# Edits to a minibinder against pyridoxal phosphate homeostasis protein

The target is bacterial pyridoxal phosphate homeostasis protein.

Target sequence: MSEDVKSKFKKFNKEFKDYCISKKSPAILLAVSKTKPLSQIIDLYEEGQKTFGENYAQELRDKNLENLSAAAKNLAWHFIGQIQKNKIKYIVGTTALIHTVDSYEKAALISSLCEQREIKQSILLQINISNDKNKAGIKREDAKSLVKKIKTLERIQLKGLMTITEFSDDPEKSRPFYRDLRLLAMELKEELLYRPELSMGMSDDYRVAIDEGATIVRIGSKIFGERKKTL

Starting binder sequence: MSEETKEALELVKKAVKKQKKGYKNNQAKLAKYLREAVEVFEAQKPPHEAFQNLTEEERKAIIKYLKKEAKKAEKLAKKQ

Structure prediction before any mutation:
């Protein structure tokens, strides 16, 4: 079982890196590890994967507690799930990057915890770039005003933008949305970093996302296999 | 004192239980994880804040438990 994950990772990681080289892309692979045991995460860390994305704050807390050995103590956790306010304490200071901030209220709560703990926290803003009413994220037209408000929070390091697009059998259907996120980041570059992070692209469309300037792609099933659906 | 020892040890036991499940088909890897955890706790450098202010009794109990589990995993690894 863990040998299957290592084999899938090695195959995919080579394909990923080869594509990034061909496109002169600095994109990194974020291994989406939700519902996967820490043992598989440690195995992939030993194979060179350093960044892992978790969707559930309590699971992230539990995995941090479970990591009793020094072997993977320097792995970089990202949080890519919806932020529940009563669980923000589990993802602040324990993650290198929170991708899913979609309101000033959530950013302010993170900032308040950072002040109490005397730390800083890097974040991305989640943008509903397609204006899909079933998707999380702020509306494109609200992004500039929110960025300006968040910049007043001294403990918050706003690193860029993130979006999640609807699954499609045709990965080219995501291209306009990824392009739009990049263009939005360029419109906001005086409020953001010169080269902001762009977290976009998943297992079926990561090449399209890289073409359009993704700096972080989120890959789950091509590394860990199909996850069992839970209700 | 003994109540606090139970809490920290129970957290370690929960972590080990999950690692046993994850490494059920690779006892050599489980043994490696457990031996490295022993080294971390003996050096008083556990990675998680929940374990940074252990009493000597808590630390000894955790190390004893981890060593016992490592020996079990090592015996099973010889059978695999």

All structures and binding changes here come from a model's predictions for each variant, not from measurement.

1. The first mutant has glutamate in place of Pro47 in a binder loop, and predicted affinity decreases. In the starting design, the proline ring rests against target Leu68. The mutant cannot be placed reliably on the target, so its new contacts are unknown. A flexible, charged side chain is plausibly a poorer partner for leucine than a compact nonpolar ring. The starting design remains the parent sequence.

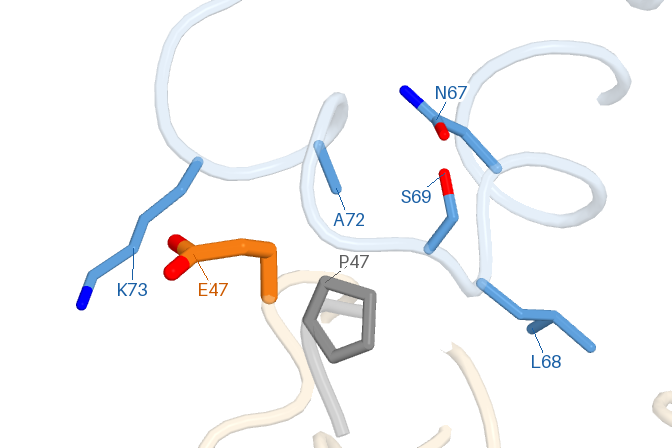
Glutamate (orange) in place of binder Pro47 (gray), with target residues in blue, including Asn67, Leu68 and Ser69. Throughout, dashed lines are the polar contacts of just the one model drawn; some don't hold up in repeat predictions, and the text doesn't count them.

2. With glutamate in place of Tyr23 in the binder's first helix, computed binding goes down sharply. The tyrosine lies against target Ser39, whereas the mutant yields no dependable bound structure. Losing the broad aromatic surface may be costly, and a carboxylate could also be repelled by nearby target Asp43. The edit is dropped.

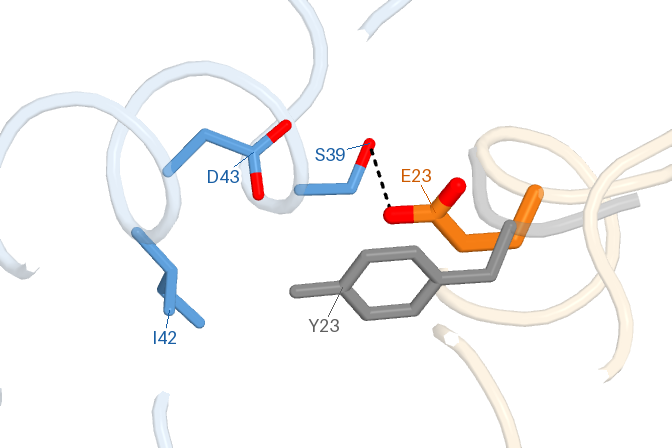
Glutamate in place of binder Tyr23, with target Ser39, Ile42 and Asp43.

3. This mutant combines lysine in place of Ala8, tryptophan in place of Tyr23 and glutamine in place of Glu58. Predicted affinity increases greatly. Binder Trp23 keeps the contact with target Ser39, reaches Ile42 and forms a hydrogen bond with Asp43, while positions 8 and 58 have no consistent target contact before or after. Binder Gln19 and Tyr33 gain hydrogen bonds to the target backbone at Ser39 and Leu68, respectively, and Tyr33 also meets Ile42, although binder Lys18 loses its salt bridge to target Asp62. The indole, with its larger surface and NH donor, is the likeliest contributor, but its effect is not isolated. All three edits enter the parent sequence.

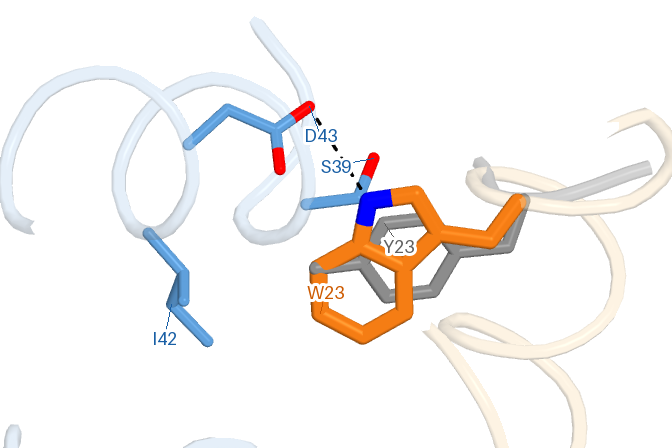
Tryptophan in place of binder Tyr23, with target Ser39, Ile42 and Asp43.

4. Serine in place of Asn26, in a binder loop, is predicted to be harmless, leaving binding about the same. Neither side chain engages the target steadily, which may explain the tolerance. Elsewhere, binder Lys29 trades its salt bridge with target Glu46 for packing against Asp43, and binder Tyr33 loses its hydrogen bond to the target's Leu68 backbone. The parent sequence keeps asparagine.

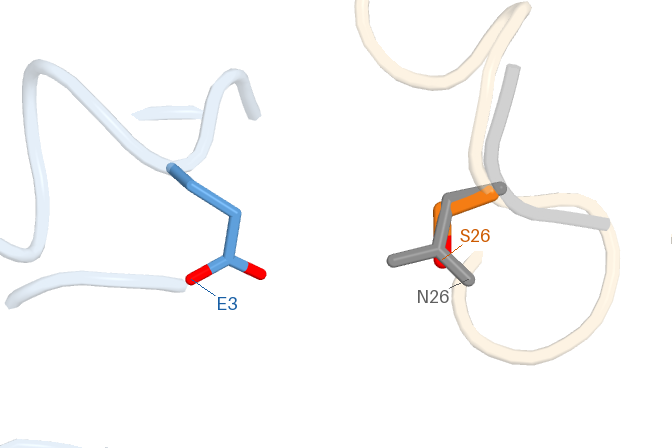
Serine in place of binder Asn26, with target Glu3.

5. Arginine in place of Gln19, in the binder's first helix, is predicted to be very harmful. The glutamine touches target Leu38 and makes a hydrogen bond to the backbone of Ser39. No trustworthy pose emerges with arginine. Its longer, charged side chain may be unable to fit where the neutral amide does, and glutamine stays.

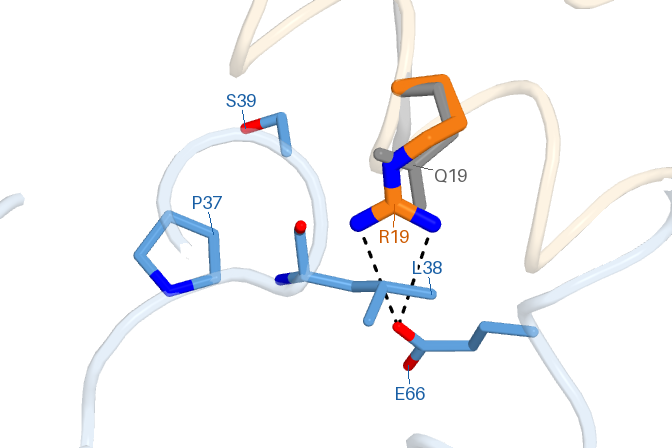
Arginine in place of binder Gln19, with target Pro37, Leu38, Ser39 and Glu66.

6. With leucine in place of Ala70 in the binder's third helix, computed binding goes up. Neither residue has a stable contact with the target, and the only change at the interface is the loss of the hydrogen bond from binder Tyr33 to the target's Leu68 backbone. The contacts do not explain the gain, though an effect on the binder's own fold is possible. Leu70 joins the parent sequence.

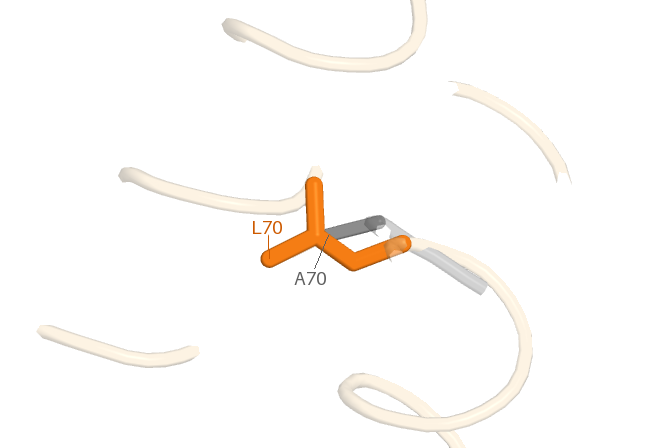
Leucine in place of binder Ala70, with no target residue near enough to be drawn.

7. Alanine in place of Tyr33, in the binder's second helix, causes a large decrease in predicted affinity. The tyrosine spans target Ile42 and Leu68 and hydrogen-bonds to the backbone of Glu66; alanine merely grazes Ser69. Binder Gln19 also shifts from target Leu38 and Ser39 to the Glu66 backbone. Tyrosine appears to be an anchor, offering both a ring for the nonpolar side chains and a hydroxyl for the backbone. It is retained.

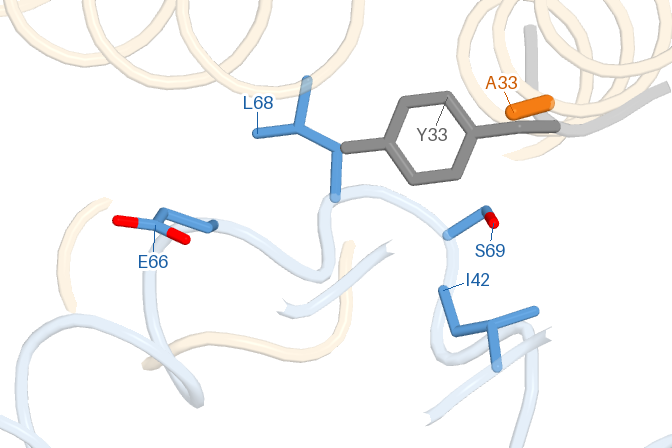
Alanine in place of binder Tyr33, with target Ile42, Glu66, Leu68 and Ser69.

8. The binder receives tyrosine in place of Trp23, lysine in place of Glu39 and lysine in place of Pro47. Computed binding goes down steeply. Tyr23 keeps target Ser39 but gives up Ile42 and Asp43. Lys47 exchanges proline's contact with target Leu68 for a hydrogen bond to the Lys73 backbone, and binder position 39 has no steady partner either way. The links from binder Gln19 to target Ser39 and from binder Lys29 to target Glu46 also disappear. Positions 23 and 47 may both contribute, and none of the edits is kept.

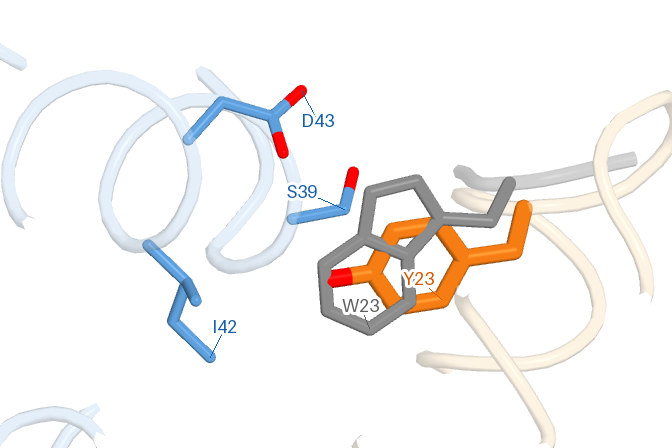
Tyrosine in place of binder Trp23, with target Ser39, Ile42 and Asp43.

9. Leucine in place of Ala37, in the binder's second helix, is predicted to be strongly harmful. Alanine sits against target Leu68; leucine touches Ser69 as well, and binder Val12 now meets Leu68. However, binder Tyr33 loses its contact with Leu68, and binder Lys32 loses its salt bridge to target Glu46. The extra bulk seems to displace more useful interactions, and the parent sequence keeps alanine.

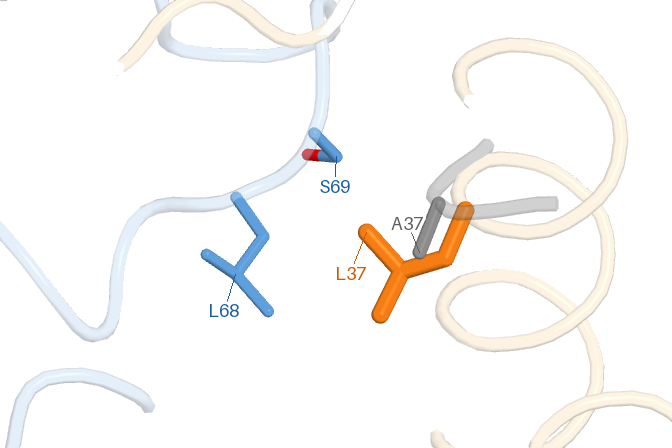
Leucine in place of binder Ala37, with target Leu68 and Ser69.

10. With lysine in place of Trp23 as the binder's only edit, predicted affinity decreases markedly. Tryptophan covers target Ser39 and Ile42 and hydrogen-bonds to Asp43, while the lysine mutant has no reliably modelled position. Lysine could in principle pair with the aspartate, yet side chains of both charges fare poorly here, suggesting that aromatic surface matters more than charge. Trp23 stays.

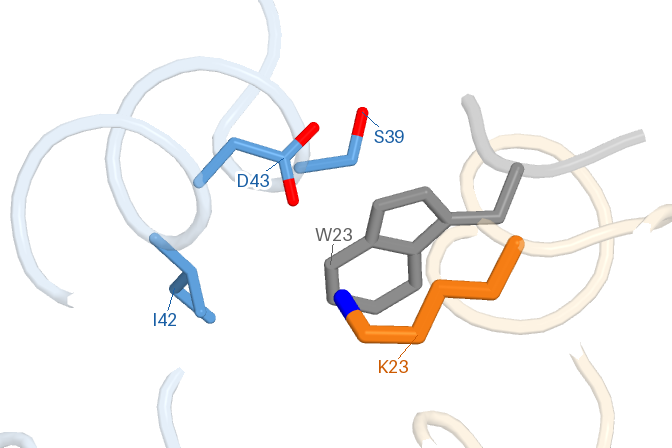
Lysine in place of binder Trp23, with target Ser39, Ile42 and Asp43.

11. Glutamine in place of Val40, in the binder's second helix, is predicted to be helpful. Valine leans on target Ala70, whereas glutamine forms hydrogen bonds to the backbone of Leu68 and Ser69. A loop often leaves backbone groups free for an amide to pair with, which probably underlies the gain. Binder Glu36 also picks up packing and a backbone hydrogen bond at target Ala70, though it approaches the like-charged Glu46, and binder Phe51 loses touch with target Leu68. Gln40 is carried forward.

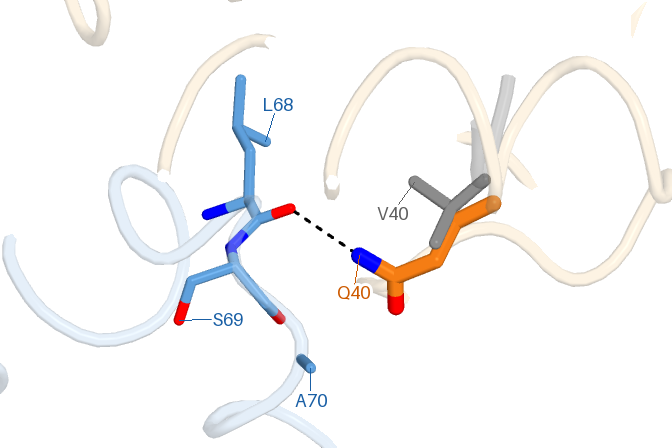
Glutamine in place of binder Val40, with target Leu68, Ser69 and Ala70.

12. This mutant has isoleucine in place of Gln19, tyrosine in place of Trp23 and leucine in place of Glu36. Predicted affinity decreases greatly. Ile19 still touches target Leu38, and Leu36 target Ser69, but their predecessors' hydrogen bonds to the target backbone are gone, as are those of binder Gln40. Tyr23 does hydrogen-bond to target Asp43 and the Ser39 backbone, yet neither it nor binder Tyr33 reaches Ile42. New packing by binder Gln40, Phe41 and Pro47 apparently cannot compensate. The effects cannot be separated, and all three edits are discarded.

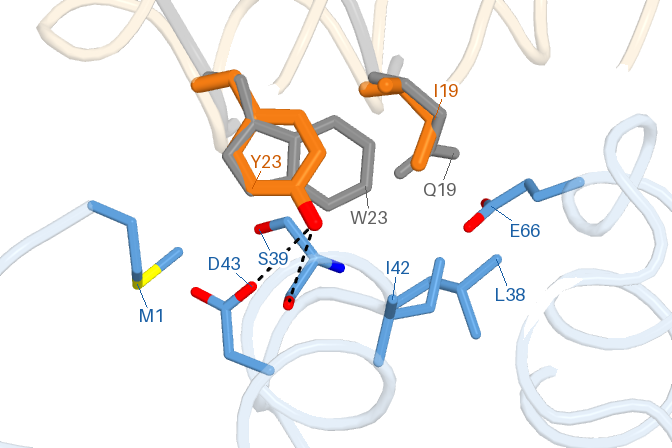
Tyrosine in place of binder Trp23 and isoleucine in place of Gln19, with target residues including Leu38, Ser39, Ile42 and Asp43.

13. With leucine in place of Ala50 in a binder loop, computed binding goes down. Alanine only brushes target Leu65, and leucine makes fuller contact, but binder Gln40 loses its hydrogen bond to the target's Leu68 backbone. As at position 37, a larger side chain may improve local packing while disturbing the fit nearby. The parent sequence is unchanged.

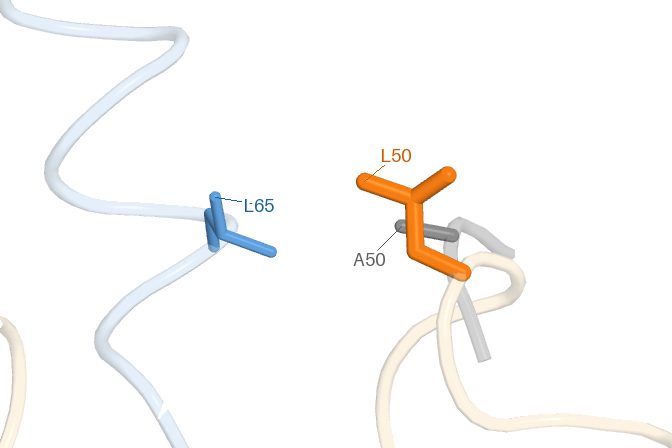
Leucine in place of binder Ala50, with target Leu65.

14. Histidine in place of Gln19, tyrosine in place of Trp23 and valine in place of Gln40 are together predicted to be very harmful. The new binder residues touch target Leu38, Ser39 and Ser69, respectively, but none preserves the earlier hydrogen bonds, and position 23 loses Ile42. Binder Lys29 and Glu36 also part from target Glu46 and Ala70, respectively. These losses plausibly outweigh new contacts from binder Leu11, Gly22 and Phe41, although no single edit can be blamed. The mutant is set aside.

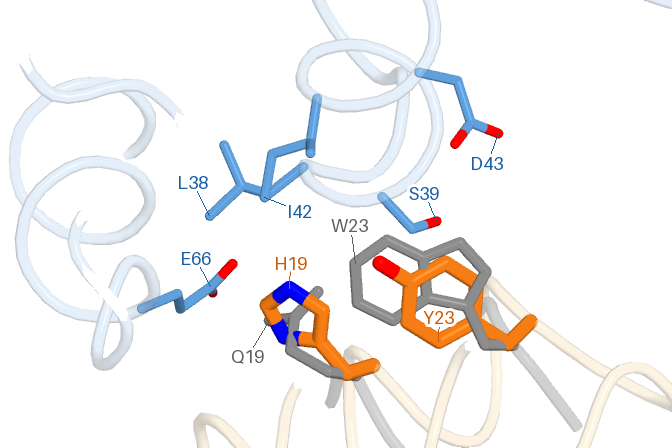
Histidine in place of binder Gln19 and tyrosine in place of Trp23, with target Leu38, Ser39, Ile42, Asp43 and Glu66.

15. When the binder's second helix carries glutamine in place of Lys32, predicted affinity decreases. A salt bridge with target Glu46 becomes a hydrogen bond to the same residue, with no other contact changing. This suggests that positive charge itself is useful opposite this acidic stretch of target helix. Lysine is kept.

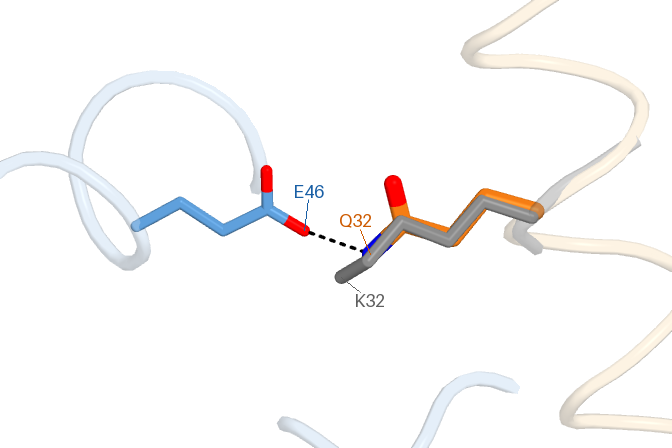
Glutamine in place of binder Lys32, with target Glu46.

16. The binder's first helix takes leucine in place of Lys18, valine in place of Gln19 and tyrosine in place of Trp23. Computed binding goes down by a wide margin. Leu18 touches target Asp62 and Glu66 but cannot maintain the salt bridge to Glu66. Val19 meets Glu66 instead of target Leu38 and Ser39, and Tyr23 retains only Ser39. Among other shifts, binder Lys14 comes near the like-charged target Arg61. The combined loss of polar pairing and indole surface is a likely cause, and the edits are not kept.

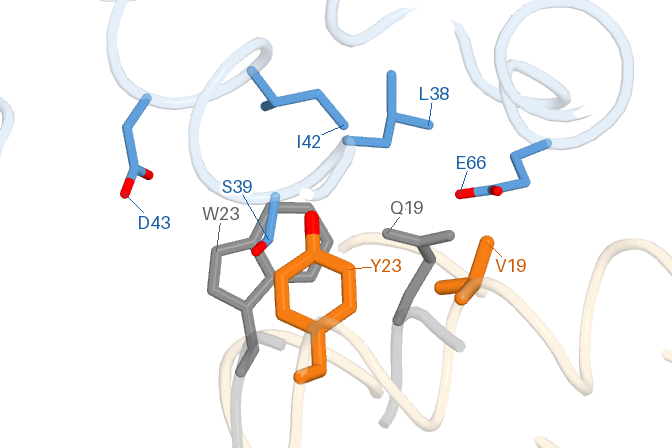
Tyrosine in place of binder Trp23 and valine in place of Gln19, with target Leu38, Ser39, Ile42, Asp43 and Glu66.

17. With tyrosine in place of Trp23, methionine in place of Tyr33 and lysine in place of Pro47, the binder's predicted affinity decreases sharply. Tyr23 again holds only target Ser39. Met33 touches target Ile42 and Ala71 but lacks tyrosine's contacts with Leu68, Ser69 and the Glu66 backbone. Lys47 leaves target Leu68 and just skims Ala72 and Lys73. Binder Gln19 also shifts, and Lys32 loses its salt bridge. Several anchors seem to weaken at once, in unknown proportions, and the parent sequence stands.

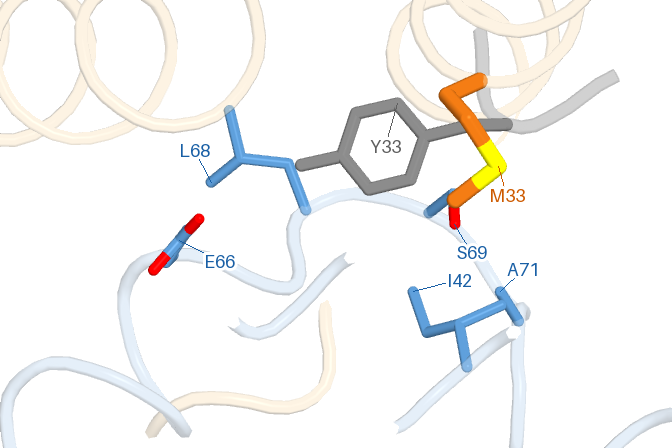
Methionine in place of binder Tyr33, with target Ile42, Glu66, Leu68, Ser69 and Ala71.

The best design is mutant 11, which differs from the start by Lys8, Trp23, Gln40, Gln58 and Leu70. Its interface is modelled with confidence, and its predicted binding is far better than that of the starting design.

Final binder sequence: MSEETKEKLELVKKAVKKQKKGWKNNQAKLAKYLREAVEQFEAQKPPHEAFQNLTEEQRKAIIKYLKKELKKAEKLAKKQ

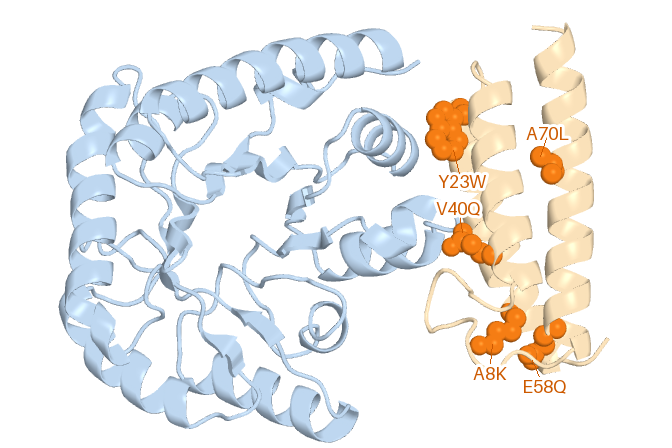
The final complex, with the target pale blue, the binder pale orange and the side chains that differ from the start as orange spheres.

Against this target, the predictions favor two aromatic anchors on the binder: tryptophan at 23, facing target Ser39, Ile42 and Asp43, and tyrosine at 33, bridging target Ile42 and the region from Glu66 to Ser69. They favor glutamines at binder positions 19 and 40 to pair with the target backbone, and a positive charge at 32 opposite target Glu46. Binder Lys18 and Lys29 make further salt bridges, though neither is tested alone. Around target Leu65 and Leu68, compact binder residues are preferred: Ala37, Pro47 and Ala50. Binder Leu70 is also favored, for reasons the interface does not reveal. The predictions argue against charged residues at 23 or 47, arginine at 19, removal of the ring at 33, and added bulk at 37 or 50, where new nonpolar contact comes with the loss of existing polar interactions.